# Shaping a helical minibinder against a diatom-relative's PIK1 accessory domain

The target is a PI4KB/PIK1 accessory domain-containing protein from Triparma laevis, and the sequence used may be just one domain of it.

Target sequence: MGTNQSSTSSLSAEYRESLLTSVFLDEDDGEGQGVTRSRRKAKAIDMEKMTMIIWSFREQPEMVSFISNFLAKYSGEKLVFDGIEFYLPQLAHMIIHLEVDWPSTTLEQFALVISQHSLHFALQFNWILVCALQDYQPETSGGEVNPTYNELFYTRCIKLLQNMER

The site is a largely helical surface of aromatic and aliphatic side chains, bordered by charged residues and loops. A 71-residue minibinder lies across it on its first two helices.

Starting binder: GMTRREILREIYRIAQAVVERADPDDEEDIADDAEAMRLLLKAYLRLEQGDMGPIRAILDRALEILERRRR

Every structure here, and every gain, loss or tie, is computed rather than measured. Each round applies swaps to the incumbent, the best binder so far.

## Round 1

We begin with p.Pro24Asp and p.Ile30Glu. Both original residues rest on target Tyr74, and Ile30 also meets target Glu77.

Predicted affinity holds steady, so neither swap is kept. Asp24 makes no lasting contact, while Glu30 keeps Tyr74 but sits near the like-charged Glu77. This edge seems forgiving.

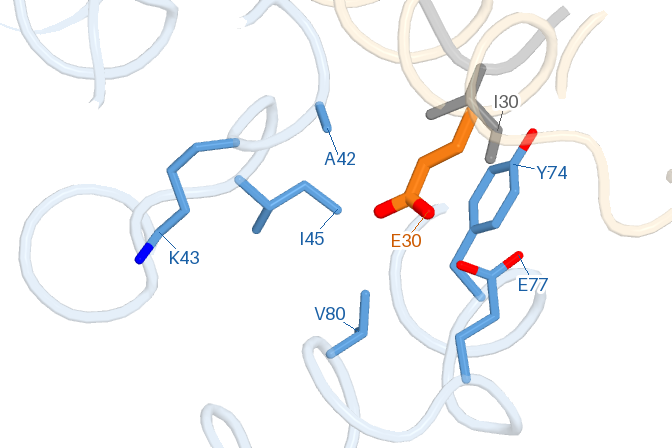
Binder p.Ile30Glu near target Tyr74 and Glu77, with the old side chain gray, the new one orange and target residues blue. Here and below, any dashes link polar atoms that lie close in one sampled model; the discussion ignores those that don't recur across predictions.

## Round 2

The swaps are p.Val18Ala, p.Ala22Leu, p.Arg46His and p.Gln49Asp. In that order, the old residues touch target Phe66, Lys73 and Tyr74, Glu17 (a salt bridge), and Ala13.

The modelled interface is about as good, and the incumbent stays. Ala18 still reaches Phe66 and Leu22 keeps Lys73. His46 hydrogen-bonds to Glu17, and Asp49 pairs with target Arg16, perhaps replacing the lost salt bridge.

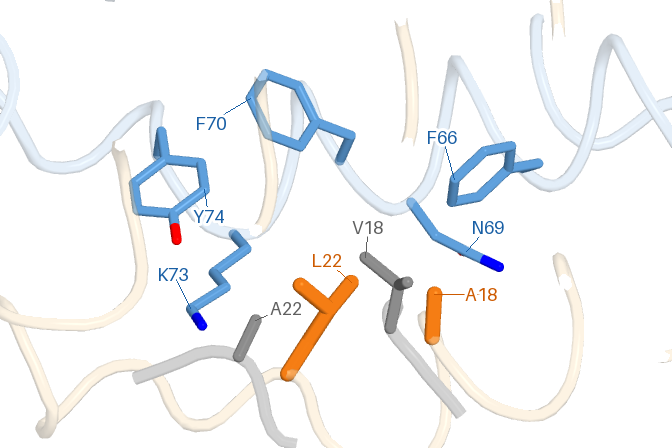
Binder p.Ala22Leu and p.Val18Ala beside target Phe66, Lys73 and Tyr74.

## Round 3

Next come p.Ala22Glu and p.Leu41Tyr. Ala22 lies against target Lys73 and Tyr74, and Leu41 sits among target Leu20, Phe57, Met63 and Ile67.

Predicted binding is essentially unchanged, and both are dropped. Glu22 loses touch with the target. Tyr41 keeps all four neighbours and hydrogen-bonds to the backbone of Met63 and Ile67, so the pocket apparently accepts a ring.

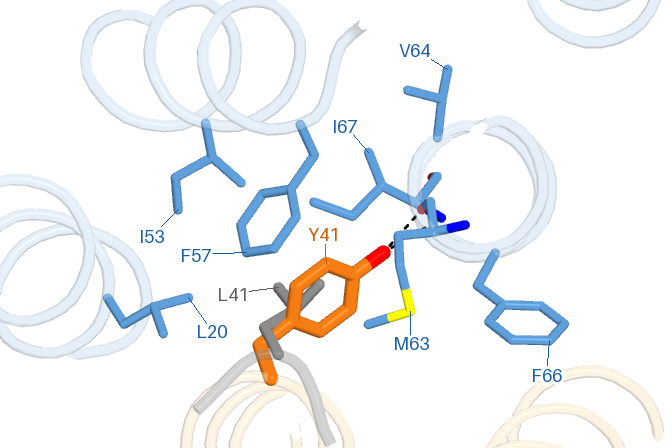
Binder p.Leu41Tyr among target Leu20, Phe57, Met63 and Ile67.

## Round 4

This round pairs p.Ala34Gln with p.Tyr44Ser. Ala34 touches target Phe24, while Tyr44 covers target Phe57, Gln60 and Met63 and hydrogen-bonds to Gln60.

Predicted affinity rises sharply, giving a new incumbent. Gln34 spans Phe24 and target Phe70 and hydrogen-bonds to the backbone of target Lys43. Ser44 keeps the Gln60 bond with far less bulk, and binder Met37 now reaches target Met50. The helix may seat better, though the two swaps cannot be credited separately.

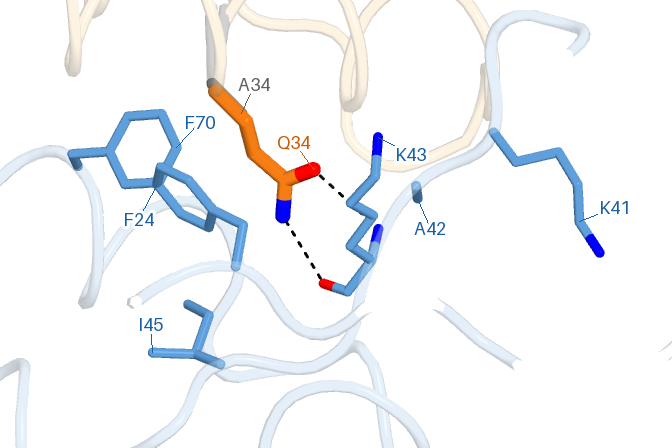
Binder p.Ala34Gln with target Phe24, Lys43 and Phe70.

## Round 5

Now we try p.Leu45Lys and p.Arg69Ile. Leu45 leans on target Arg16 and Glu17, and Arg69 has no stable partner.

The variant is predicted to bind much more weakly and is discarded. The binder adopts another pose, with Lys45 salt-bridged to target Glu62 and Ile69 still unengaged. A positive charge beside Arg16 plausibly disfavours the original seating.

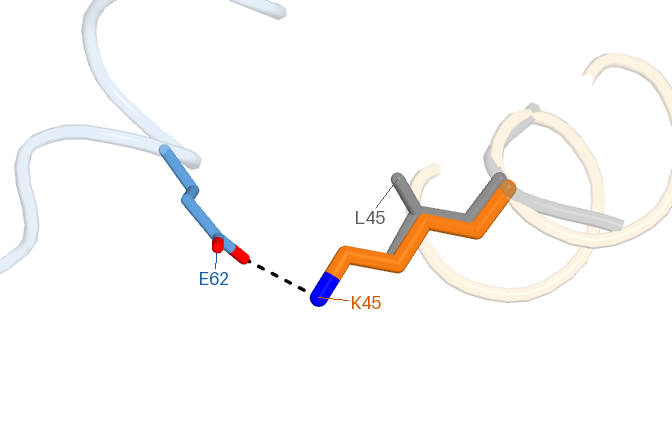
Binder p.Leu45Lys in an overlay with target Glu62.

## Round 6

The swaps are p.Asp32Asn, p.Lys42Asn, p.Glu48Val and p.Arg68Val. Asp32 forms a salt bridge with target Arg40, which Arg68 also approaches. Lys42 grazes target Glu17 and Leu20, and Glu48 pairs with target Arg16 while hydrogen-bonding to Gln60.

The modelled interface deteriorates badly, so the incumbent stands. Asn32 retains a hydrogen bond to Arg40, Asn42 and Val48 only brush the target, and Val68 is free. Losing two salt bridges is the likeliest cost.

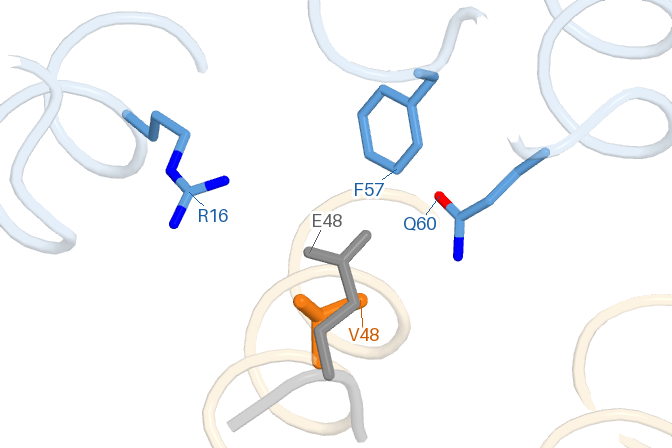
Binder p.Glu48Val near target Arg16, Phe57 and Gln60.

## Round 7

Here p.Ile11Ala, p.Asp32Leu, p.Asp33Phe and p.Gln34Lys arrive together. Ile11 touches target Met63, and the other three make the polar links to target Arg40, Tyr74 and the Lys43 backbone, respectively.

Predicted affinity falls steeply, and the set is rejected. No reliable pose emerges, so contacts cannot explain it. Removing two acids and adding a lysine beside a basic target loop is one suspect.

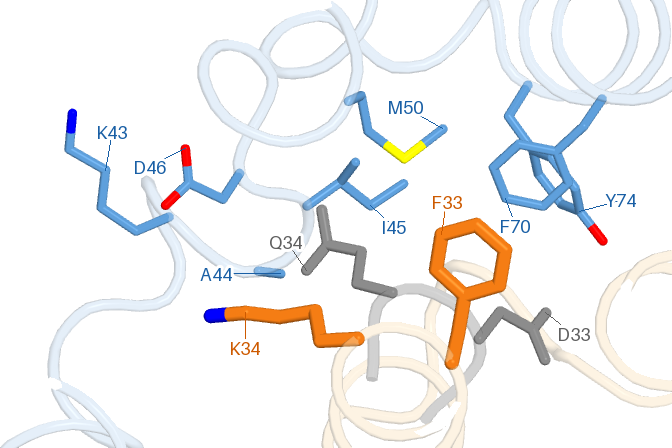
Binder p.Gln34Lys and p.Asp33Phe with target Lys43, Phe70 and Tyr74.

## Round 8

The pair is p.Val18Ile and p.Met37Lys. Val18 touches target Phe66, and Met37 nestles among target Met50, Phe66, Ile67 and Phe70.

This design is predicted to bind far more weakly and goes no further. The model cannot place it convincingly. Isoleucine is a mild change, so I suspect the charge in Met37's hydrophobic pocket.

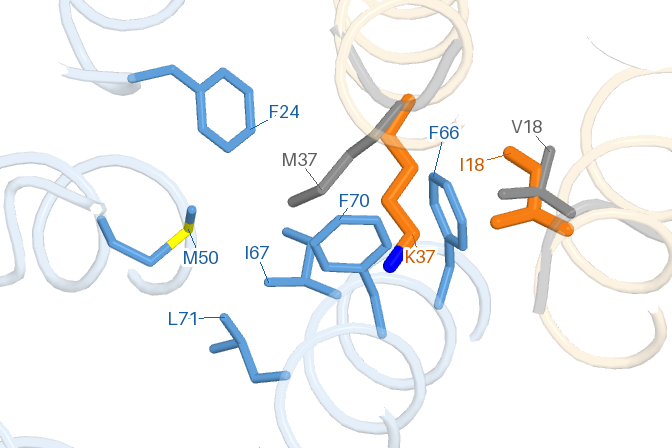
Binder p.Met37Lys and p.Val18Ile in an overlay with target Met50, Phe66, Ile67 and Phe70.

## Round 9

We turn to p.Asp33Asn and p.Arg38Ala. Asp33 hydrogen-bonds to target Tyr74, and Arg38 lies over target Leu20 and Phe24.

Predicted affinity hardly moves, leaving the incumbent in place. Asn33 preserves the hydrogen bond, and Ala38 touches Phe24 and target Leu25. Neither original charge appears essential.

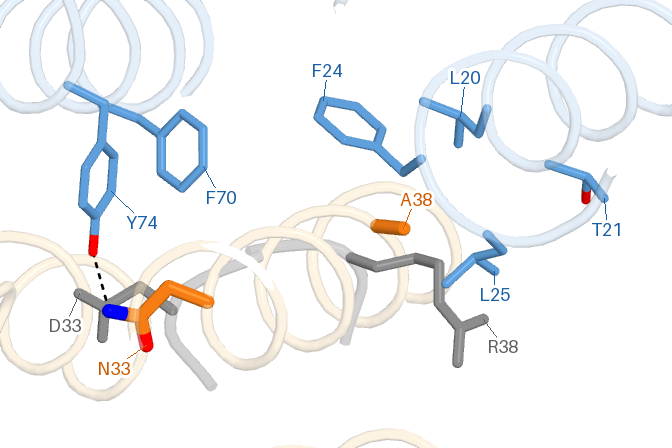
Binder p.Arg38Ala and p.Asp33Asn near target Leu20, Phe24, Leu25 and Tyr74.

## Round 10

The swaps are p.Ala15Gly, p.Asp23Trp, p.Glu48Ser and p.Arg69Tyr. Ala15 sits on target Phe66, Asp23 skims target Tyr74, Glu48 links target Arg16 and Gln60, and Arg69 is unengaged.

A large fall in predicted affinity rules them out. Gly15 scarcely reaches Phe66, Trp23 meets target Lys73, and Tyr69 finds nothing. Ser48 offers Arg16 only a hydrogen bond. Thinner packing, a helix loosened by glycine and the lost salt bridge could all contribute.

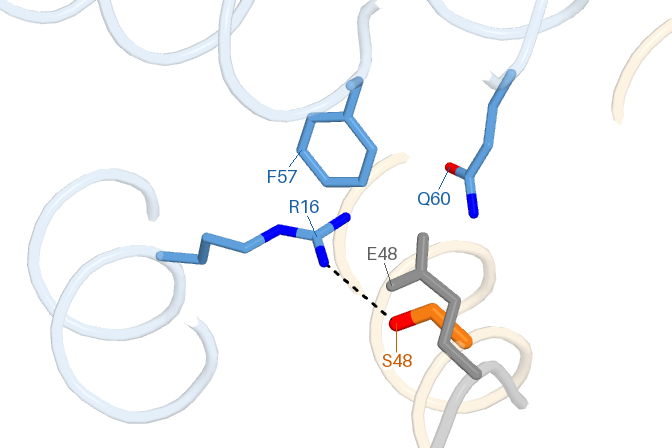
Binder p.Glu48Ser beside target Arg16, Phe57 and Gln60.

## Round 11

Next are p.Ala31Leu and p.Asp33Ser. Ala31 touches target Arg40 and Lys41, and Asp33 bonds to target Tyr74.

The modelled interface is comparable, and neither is adopted. Leu31 lies along Arg40 and target Lys43, while Ser33 touches target Phe70. The Tyr74 hydrogen bond looks dispensable.

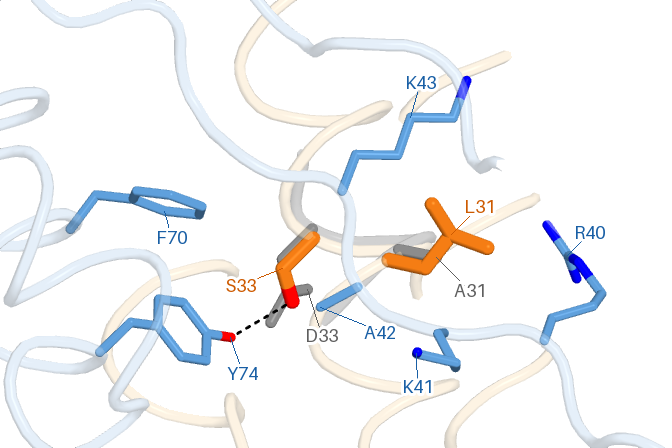
Binder p.Ala31Leu and p.Asp33Ser with target Arg40, Lys43, Phe70 and Tyr74.

## Round 12

This set comprises p.Tyr12Arg, p.Ala22Met, p.Gln34Arg and p.Met37Val. Tyr12 contacts target Glu62 and Met63, and Ala22 target Lys73 and Tyr74. Gln34 and Met37 flank target Phe70.

Predicted affinity drops heavily, and the incumbent remains. With no trustworthy pose, the cause is uncertain. Valine may underfill Met37's pocket, and Arg34 again brings positive charge toward the target's lysines.

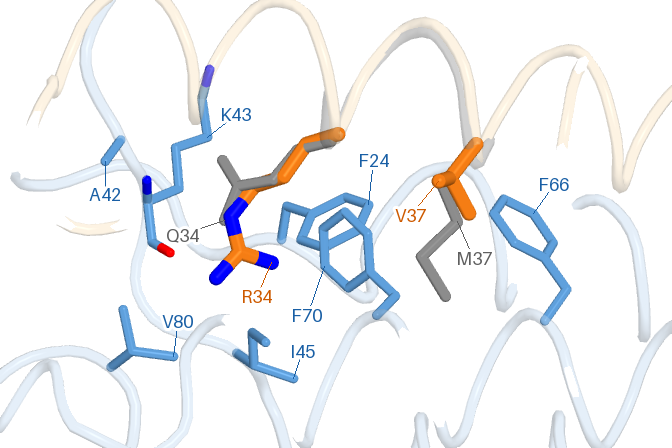
Binder p.Met37Val and p.Gln34Arg in an overlay with target Phe24, Lys43, Phe66 and Phe70.

## Round 13

The swaps are p.Gln34Glu and p.Leu45Ile. Gln34 contacts target Phe24, Phe70 and the Lys43 backbone, and Leu45 meets target Arg16 and Glu17.

The result is a tie in predicted affinity, so nothing is retained. Glu34 keeps both rings but loses the backbone bond and nears the target's Glu27. Ile45 adds target Ala13 and Phe57. A gain and a loss may cancel, or both may be minor.

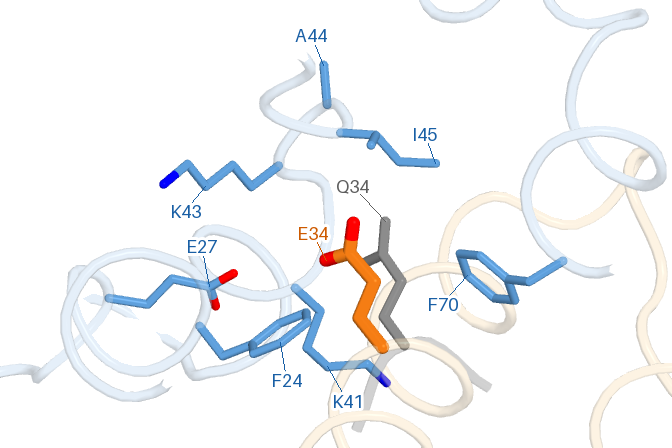
Binder p.Gln34Glu near target Phe24, Glu27, Lys43 and Phe70.

## Round 14

Two alanines change through p.Ala15Ile and p.Ala31Trp. Ala15 faces target Phe66, and Ala31 faces target Arg40 and Lys41.

The modelled interface deteriorates greatly, and both are abandoned. Ile15 touches Phe66 and target Glu62, and Trp31 touches Arg40 and target Ala44. Binder Val19 loses Phe66, suggesting that added bulk displaces the first helix.

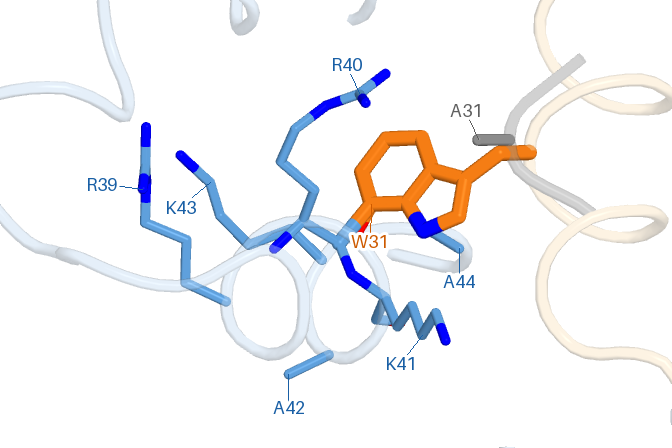
Binder p.Ala31Trp against target Arg40, Lys41 and Ala44.

## Round 15

We combine p.Val19Leu, p.Asp25Ala, p.Glu27Asp and p.Leu45Ile. Val19 touches target Phe66 and Asn69, and Asp25 is free. Glu27 lies on target Lys41 and Ala42, bonding to the latter's backbone, and Leu45 rests on target Arg16 and Glu17.

The variant is predicted to bind more tightly and becomes the incumbent. Leu19 adds target Phe70 and a backbone hydrogen bond to target Lys73, while Ile45 adds target Ala13, Leu20 and Phe57. Asp27 keeps its packing without the bond, and Ala25 stays free. Broader hydrophobic contact probably helps, though Ile45 brought no net gain in round 13.

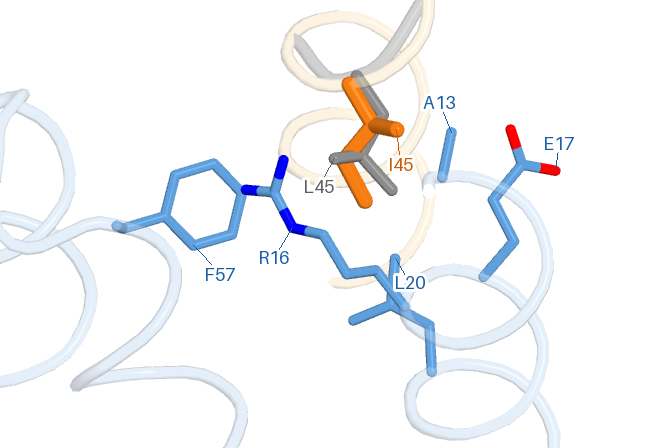
Binder p.Leu45Ile among target Ala13, Arg16, Glu17, Leu20 and Phe57.

## Round 16

The swaps are p.Ala15Val, p.Gln34Ala, p.Glu48Lys and p.Arg68Glu. Ala15 touches target Phe66, Gln34 spans target Phe24, Phe70 and Lys43, Glu48 links target Arg16 and Gln60, and Arg68 abuts target Arg40.

Predicted affinity falls a long way, and none survives. There is no dependable pose to inspect. Lys48 could repel Arg16, Ala34 gives up reach, and Val15 may crowd Phe66.

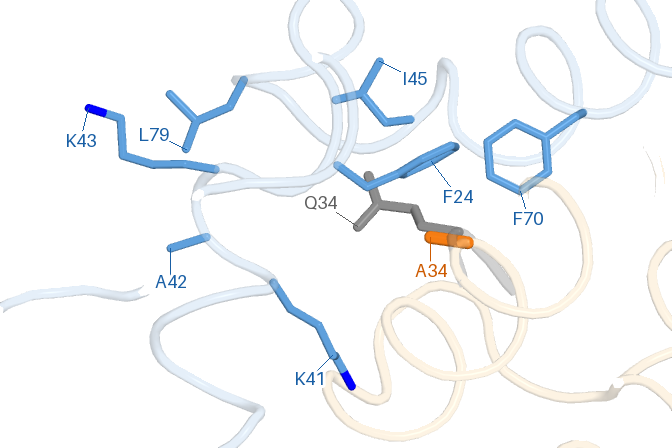
Binder p.Gln34Ala with target Phe24, Lys43 and Phe70.

## Round 17

Here the pair is p.Ala15Leu and p.Ile45Arg. Ala15 meets target Phe66, while Ile45 contacts target Ala13, Arg16, Glu17, Leu20 and Phe57.

Much weaker binding is predicted, and the incumbent holds. The pose changes, with Leu15 on Phe66 and target Phe70, and Arg45 salt-bridged to target Glu62. The echo of round 5 implicates positive charge at position 45.

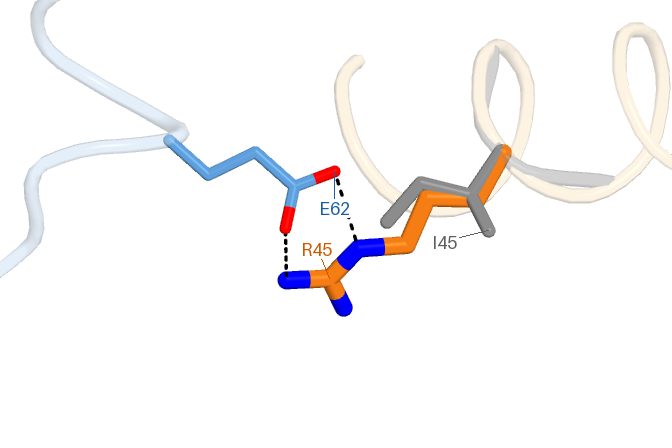
Binder p.Ile45Arg in an overlay with target Glu62.

## Round 18

The swaps are p.Gln34His and p.Leu40Ile. Gln34 touches target Phe24 and Phe70 and bonds to the Lys43 backbone, and Leu40 rests on target Phe66.

Predicted affinity stays level, so neither is taken up. His34 keeps both rings without the hydrogen bond, and Ile40 keeps Phe66. As with Glu34, the packing may matter more than the bond.

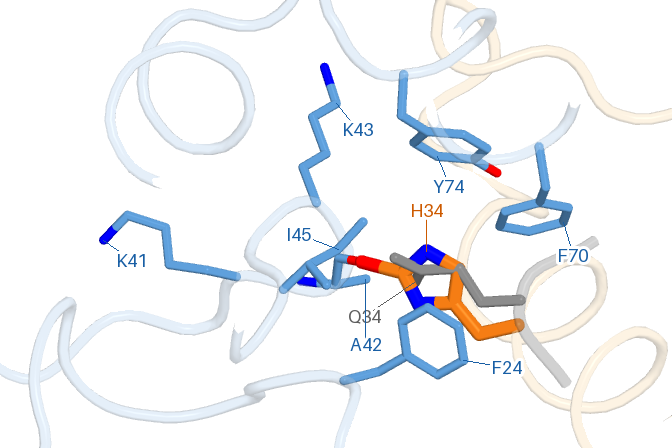
Binder p.Gln34His near target Phe24, Lys43 and Phe70.

## What the target wants

The best design comes from round 15 and carries p.Val19Leu, p.Asp25Ala, p.Glu27Asp, p.Ala34Gln, p.Tyr44Ser and p.Leu45Ile. It is predicted to bind far more tightly than the start, with a confidently modelled interface.

Final binder: GMTRREILREIYRIAQAVLERADPADDEDIADDQEAMRLLLKASIRLEQGDMGPIRAILDRALEILERRRR

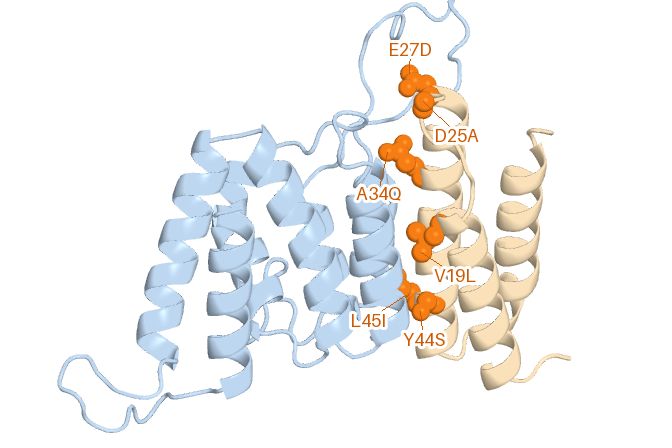
The final complex, with the target pale blue, the binder pale orange and side chains that differ from the start as orange spheres.

The predictions favor a hydrophobic core in which binder Ala15, Val18, Leu19, Met37 and Leu40 cover target Phe66 and Phe70, while Leu41 and Ile45 cover target Leu20 and Phe57. Binder position 34 suits a side chain spanning target Phe24 and Phe70, such as glutamine, glutamate or histidine, and a small serine serves at 44. At the rim, the models favor acids at binder 32 and 48, facing target Arg40 and Arg16. Binder positions 22, 24, 30 and 38 look permissive, and 33 accepts small polar residues.

The predictions argue against positive charge at binder 34, 37, 45 or 48, and against replacing Ala15, Met37 or Glu48. Each of those changes came with other swaps, so these warnings are inferred patterns rather than isolated effects.